Designing a minibinder for the Chloroflexus ribonuclease P protein

A phenylalanine on a helix, surrounded by arginines, marked the binding site on the target, the protein component of ribonuclease P from Chloroflexus. All structures and binding effects described here were computed, and none was measured.

Target sequence: MRRANRLRRPAQFRRVRQTGRTFSSAWLTLTVAPGRRDGVRCGFITGRRLGKAVQRNRARRRVREAVRLLLPSLTTGYDLLFAIRSPEVIEAPFSQLQADIIRLLRQACLLTTPETEPVSPVSPTSLPQNERGSP

Starting sequence of the 73-residue binder: MSFEDMSEEEKIKYLEEDSPYARKLFKYLKEGKKISEEEFDRLAYKIIEDYGFDVIKFLEETVKKKWKKINQQ

The predicted pose of the binder on its target:
Amino acid sequence: MRRANRLRRPAQFRRVRQTGRTFSSAWLTLTVAPGRRDGVRCGFITGRRLGKAVQRNRARRRVREAVRLLLPSLTTGYDLLFAIRSPEVIEAPFSQLQADIIRLLRQACLLTTPETEPVSPVSPTSLPQNERGSP
Amino acid sequence: MSFEDMSEEEKIKYLEEDSPYARKLFKYLKEGKKISEEEFDRLAYKIIEDYGFDVIKFLEETVKKKWKKINQQ
């Protein structure tokens, strides 16, 4: 995940904690606060009770990767903080981890809906027939 | 006992037990070594990633104040 998409200062973490709204699953807590209008920044935290340092690092890496893949689908203007609550995140199937994160993001109203209405076929009414200029 | 209830010395010891970033940061502060704000922030957010919200206030207020005092010499 690029530096521009990371919370990287203690003050940023504190601000999200103090001003953010929280959404929770069995595996994760998502805290969302207003951020820079044209960007998204994400932070990832555990606690010591999650496991040893290697296990905590693995859990953070897995959540970070799942969120990185979702960045194009996120509404801009927010700072996000993911707290990992369950060691199950360490070994969960990646698709289940993604589904849990998507559910939290949807609850927070942060997923942009791509324009997914059925695309009408190109209408020939105003266009000459040139679909295969090289048939 | 929650982290909030610990004394300053207890908090430092607690963080140093399980964080190489905390050991490095507190060593720099004890030695009076000047480090950039960027390096301070890097070490601090690595500690936050491991310990979560409970440690943010201590790092931002108590520890950062010590760092600022050293860097103003």

In the starting model, the binder's third helix lay against target Pro10 and Phe13 and reached the loop around Thr46, while its first helix met target Arg48. Each variant was made from, and compared with, the best design up to that point, called the template.

The first variant carried Ile48Thr in the third helix, where the isoleucine had rested against target Pro10 and Phe13. The edit was predicted to be deleterious and was dropped. Threonine still touched Phe13 but no longer reached Pro10, and salt bridges to target Arg6 and Arg14 disappeared elsewhere. A smaller, more polar side chain probably covered this nonpolar patch less well.

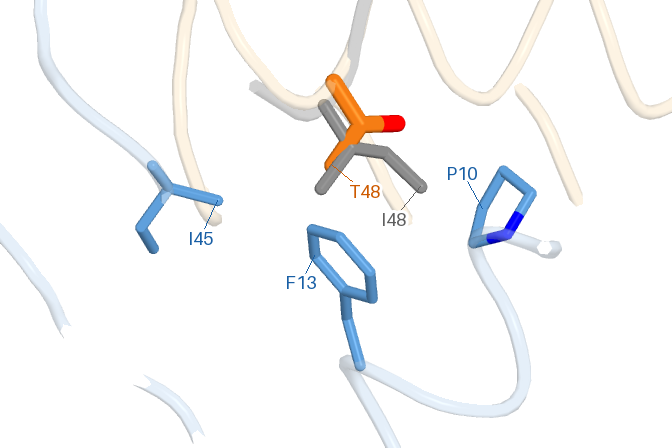
Ile48Thr, with the old side chain in gray, the new one in orange, and target Pro10, Phe13 and Ile45 in blue. In every panel, a dashed line is a polar contact in that particular model; some don't hold up in repeat predictions, and the text doesn't count them.

Asp50Pro replaced a third-helix aspartate that formed salt bridges with target Arg56 and Arg60. It was predicted to destabilize the complex severely. The binder could not be placed on the target with confidence. Proline lacks both the negative charge and a backbone amide hydrogen, so it may have distorted the helix as well as removing the ion pairs.

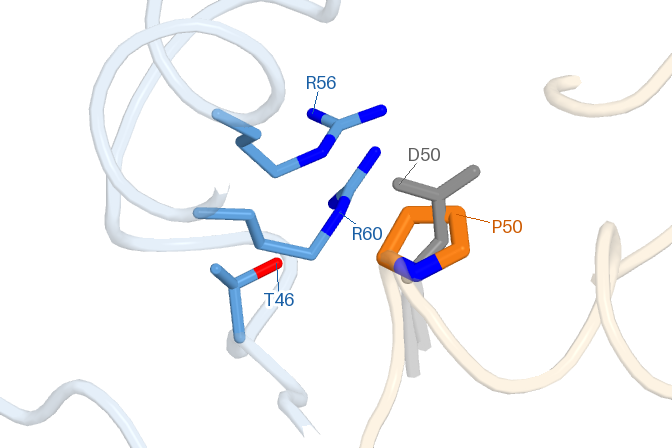
Asp50Pro beside target Thr46, Arg56 and Arg60.

Asp18Glu, Asp41Glu and Tyr51Trp came together. On the first helix, Asp18 had paired with target Arg48 and Arg56; on the third, Asp41 had touched target Arg9 and Pro10, and Tyr51 had leaned on Arg48. The modelled interface deteriorated. Glu18 held no steady contact, Glu41 left Pro10 and gained a salt bridge to Arg9, and Trp51 stayed against Arg48. The lost pairing at position 18 was a plausible cause, although the edits could not be separated.

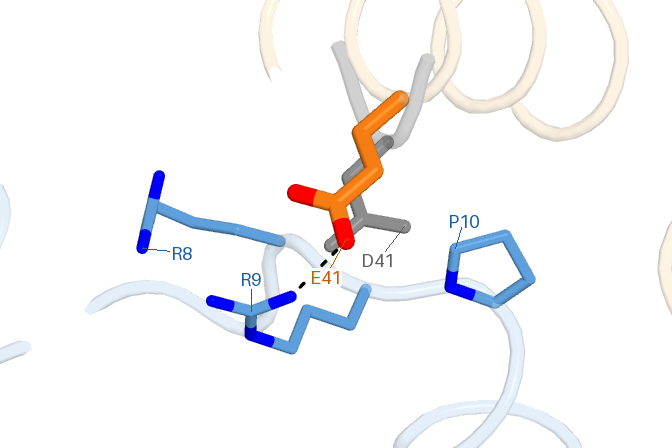
Asp41Glu with target Arg8, Arg9 and Pro10.

Tyr45Glu put an acid in place of a third-helix ring that lay against target Arg8. The change was predicted to be neutral, and the template kept its tyrosine. Glu45 formed salt bridges with target Arg6 and Arg8 and touched Phe13, while binder Asp50 gained backbone hydrogen bonds to target Gly47 and Arg48. The cost of stripping water from charged groups may have offset these additions.

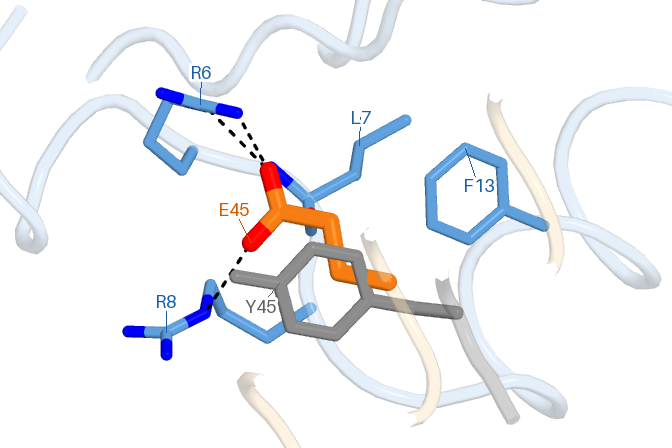
Tyr45Glu near target Arg6, Leu7, Arg8 and Phe13.

Farther along that helix, Glu60Trp removed a glutamate that touched target Pro10, hydrogen-bonded to the backbone of Ala11 and paired with Arg14. This variant was predicted to destabilize the complex. Tryptophan lay against Ala11 and Arg14 but made neither polar interaction, which suggested that an acid suited this end of the target helix better than a bulky ring.

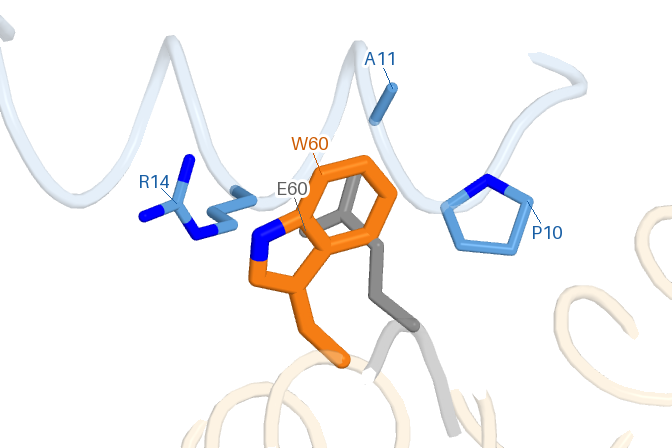
Glu60Trp alongside target Pro10, Ala11 and Arg14.

Tyr14Trp enlarged a first-helix ring that rested on target Arg48. The modelled interface improved greatly, and this variant became the template. Trp14 kept the packing and added a hydrogen bond with Arg48 involving the backbone. Elsewhere, binder Glu17 gained a salt bridge to the same arginine, Tyr45 reached target Phe13, and Asp50 made a backbone hydrogen bond to target Gly47. The broad indole probably gave the arginine a better surface and helped settle its loop against the binder.

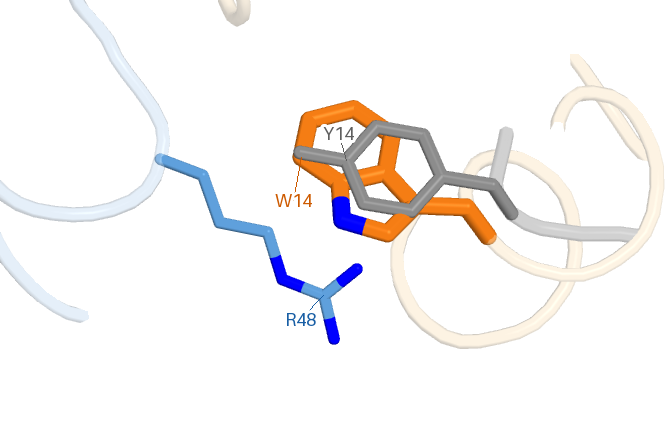
Tyr14Trp next to target Arg48.

On the Trp14 template, Asp18Asn took the charge off a residue that touched target Arg48 and paired with Arg56. It was predicted to be strongly deleterious. Asn18 had no lasting contact with the target, and Arg48 lost both its hydrogen bond with binder Trp14 and its salt bridge with Glu17. Because asparagine is nearly the same size as aspartate, the charge seemed to be what held this cluster together.

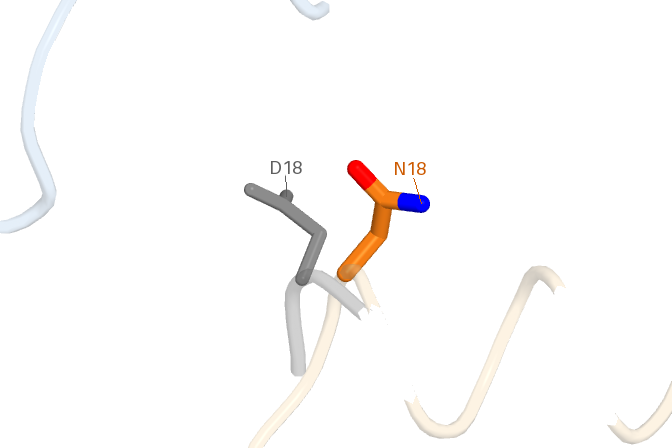
Asp18Asn, with the old binder laid onto the new pose and no target residue near enough to draw.

Phe53Glu exchanged a third-helix ring that contacted target Arg17, Ile45 and Leu81. The modelled interface fared about the same, so the edit was not kept. Glu53 made a backbone hydrogen bond with Arg17 and a salt bridge with target Arg85, while binder Glu49 lost its salt bridge to target Arg60. The new polar contacts apparently made up for the lost packing.

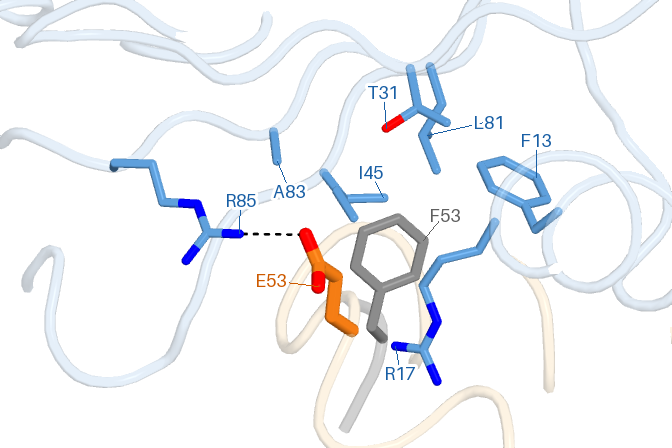
Phe53Glu among target residues including Arg17, Ile45, Leu81 and Arg85.

The next variant combined Trp14Tyr, Asp41Glu and Ile56Pro. Trp14 had held target Arg48, Asp41 had touched target Pro10, and Ile56, in the third helix, had sat against target Phe13 and Arg14. Together the edits were predicted to destabilize the complex greatly. Tyr14 lost the hydrogen bond with Arg48, Glu41 paired with target Arg9, and Pro56 touched Pro10, Phe13 and Arg14. Binder Gly52 also lost its backbone bond to target Thr46. Undoing the earlier tryptophan gain likely contributed, and proline may have strained the helix.

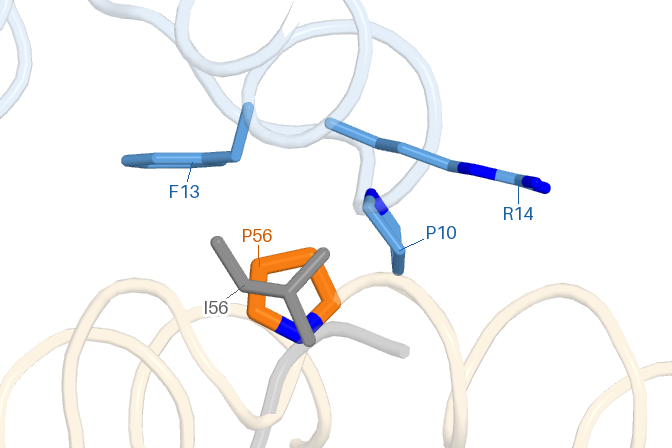
Ile56Pro with target Pro10, Phe13 and Arg14.

Tyr45Met substituted a flexible chain for the ring that now lay on target Arg8 and Phe13. It was predicted to be neutral and was set aside. Methionine kept both contacts and extended to target Arg9 and Pro10, while the salt bridge between binder Glu49 and target Arg60 lapsed. As with glutamate here, extra contacts brought no net gain, suggesting a tolerant position.

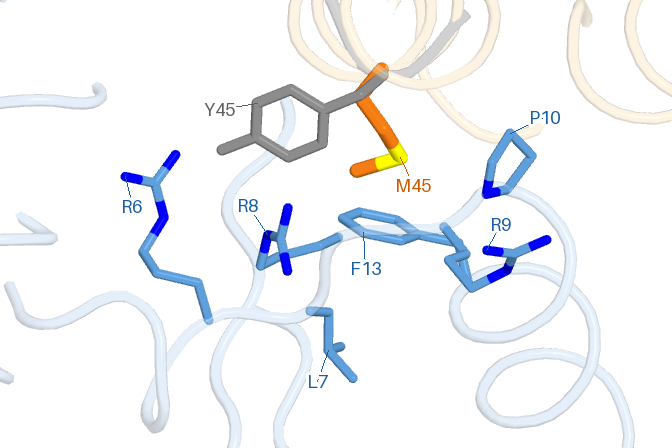
Tyr45Met beside target Arg6 through Pro10 and Phe13.

Glu17Asp, Tyr45Phe and Phe53Gln were then made at once. Glu17 had paired with target Arg48, Tyr45 had touched target Arg8 and Phe13, and Phe53 had covered target Arg17, Ile45 and Leu81. The set was predicted to be beneficial, and all three joined Trp14 in the template. Asp17 only grazed Arg48, and Phe45 kept the tyrosine's contacts. Gln53 nestled against target Thr46 and Gly47, made backbone hydrogen bonds with Arg17 and Thr46, and bonded to the backbone of target Ile84. Binder Tyr51 gained a hydrogen bond to target Arg56, though Glu49 lost its salt bridge to Arg60. The network around Gln53 offered a possible explanation, but no edit was tested alone.

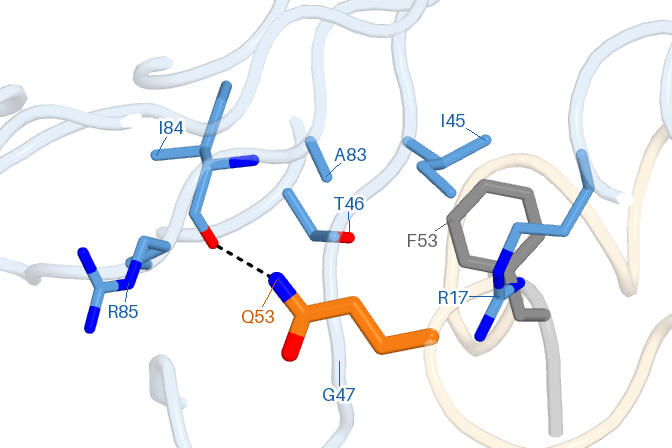
Phe53Gln amid target residues including Arg17, Thr46, Gly47 and Ile84.

Glu49Ser shortened a third-helix residue that paired with target Arg6 and made backbone hydrogen bonds with Thr46 and Arg60. Relative to the new template, the modelled interface deteriorated. Serine preserved those hydrogen bonds but lost Arg6, and binder Gln53 gave up its backbone bond to Thr46 and its contact with target Gly47. The long acidic side chain probably helped hold this stretch in position.

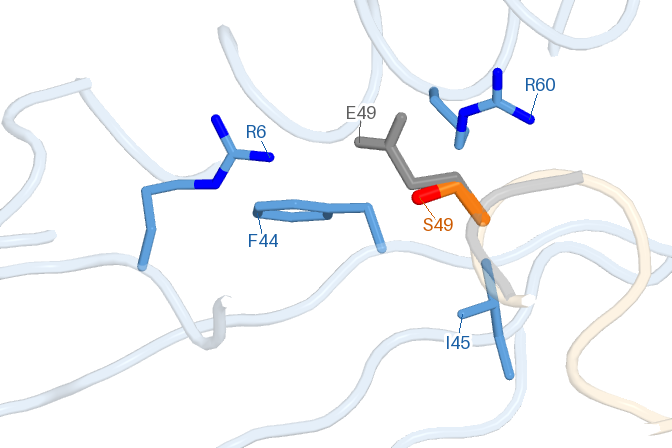
Glu49Ser with target Arg6, Phe44, Ile45 and Arg60.

Gly52Leu added a side chain to a third-helix glycine whose backbone bonded to target Arg17 and Thr46. The edit was predicted to be highly deleterious. No reliable bound arrangement emerged, so the new contacts were unknown. The close approach of the two backbones probably left no room for leucine.

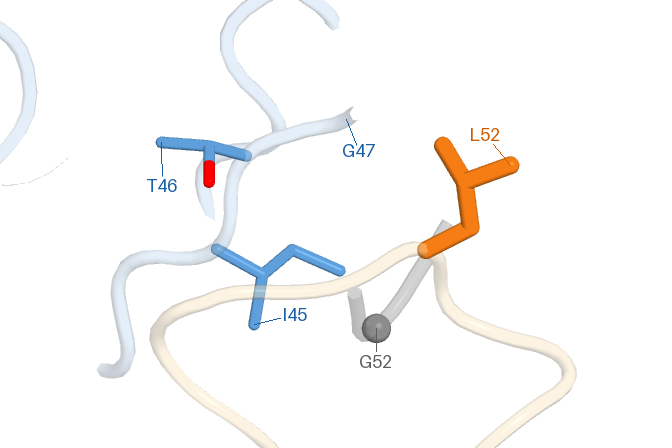
Gly52Leu near target Ile45, Thr46 and Gly47.

Gln53Glu turned an amide into an acid at the residue that engaged target Arg17, Thr46, Gly47 and Ile84. It was predicted to destabilize the complex, and glutamine stayed. Glu53 only brushed target Arg17, Ile45, Thr46 and Ala83. A carboxylate cannot donate a hydrogen bond to a backbone carbonyl, which could explain why glutamate had matched phenylalanine earlier yet fell short of glutamine here.

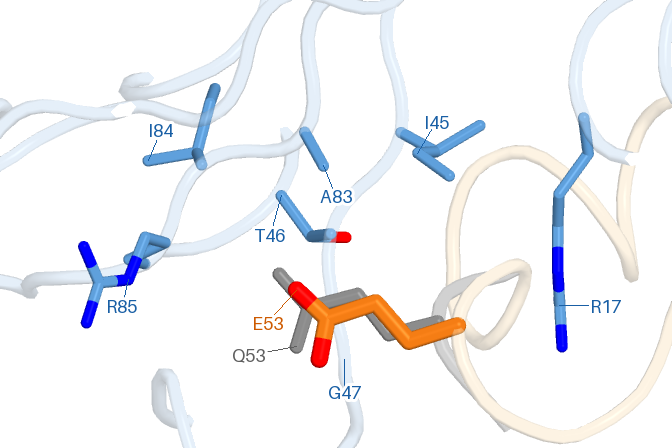
Gln53Glu among target residues including Arg17, Thr46, Ala83 and Ile84.

Gly52Met placed an unbranched side chain on the glycine that bonded to target Arg17 and Thr46. The modelled interface deteriorated sharply. As with leucine, the binder's position was left uncertain. Flexibility evidently did not compensate for bulk, consistent with either a tight space or a backbone shape that favored glycine.

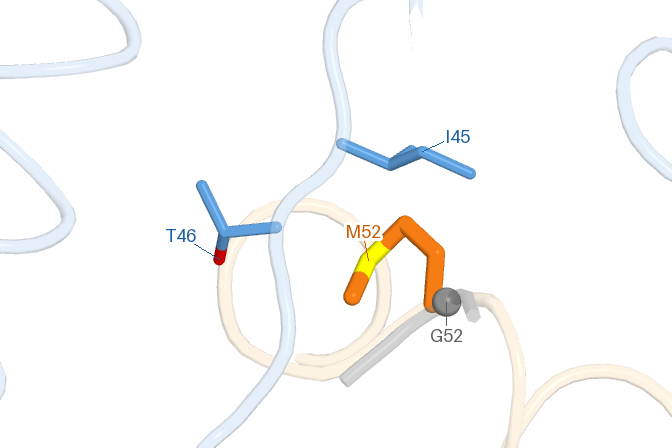
Gly52Met next to target Ile45 and Thr46.

Tyr51Ser, Asp54Val and Glu60Asp all fell in the third helix. Tyr51 had lain against target Arg48 and Arg56 and hydrogen-bonded to the latter, Asp54 had skimmed target Gly47 and Arg48, and Glu60 had touched target Pro10 and Arg14. The combination was predicted to be strongly deleterious and was discarded. It gave no dependable model of the complex, so contacts could not explain the result, although losing the tyrosine's support for the arginines was one possibility.

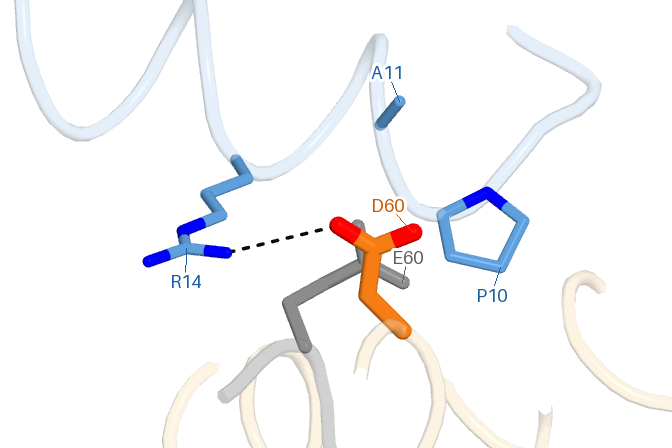
Glu60Asp with target Pro10, Ala11 and Arg14.

The best design overall carried Tyr14Trp, Glu17Asp, Tyr45Phe and Phe53Gln. Its interface was modelled with confidence and was predicted to be far better than the starting one.

Final sequence: MSFEDMSEEEKIKWLEDDSPYARKLFKYLKEGKKISEEEFDRLAFKIIEDYGQDVIKFLEETVKKKWKKINQQ

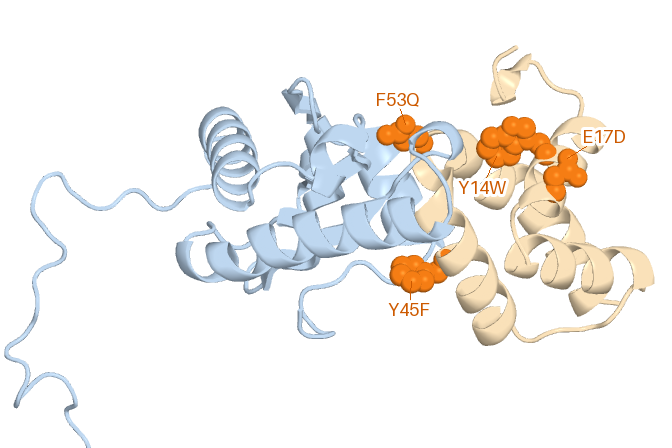
The whole final complex, with the target in pale blue, the binder in pale orange and the side chains that differ from the start as orange spheres.

For this target, the predictions favored a binder that met the arginines with aromatic rings and well-placed acids. Tryptophan at binder position 14, against target Arg48, gave the clearest single gain. Aspartates at 18 and 50 were preferred near target Arg56 and Arg60, as were glutamate at 49 facing Arg6 and glutamate at 60 beside Arg14. Target Pro10 and Phe13 were better served by isoleucine than threonine at binder position 48. Along the target's Thr46 loop, the models favored close backbone hydrogen bonding, with glycine at 52 and glutamine at 53. Binder Tyr51 and Ile56 also sat in the interface, though they were changed only in combinations, while position 45 accepted aromatic, aliphatic and acidic side chains.

The predictions disfavored bulk at 52, tryptophan at 60, loss of the acids at 18 and 49, and both variants with proline in the third helix. Despite the target's many arginines, adding an acid at 45 or 53 brought no predicted benefit, so the placement of negative charge appeared to matter more than its amount.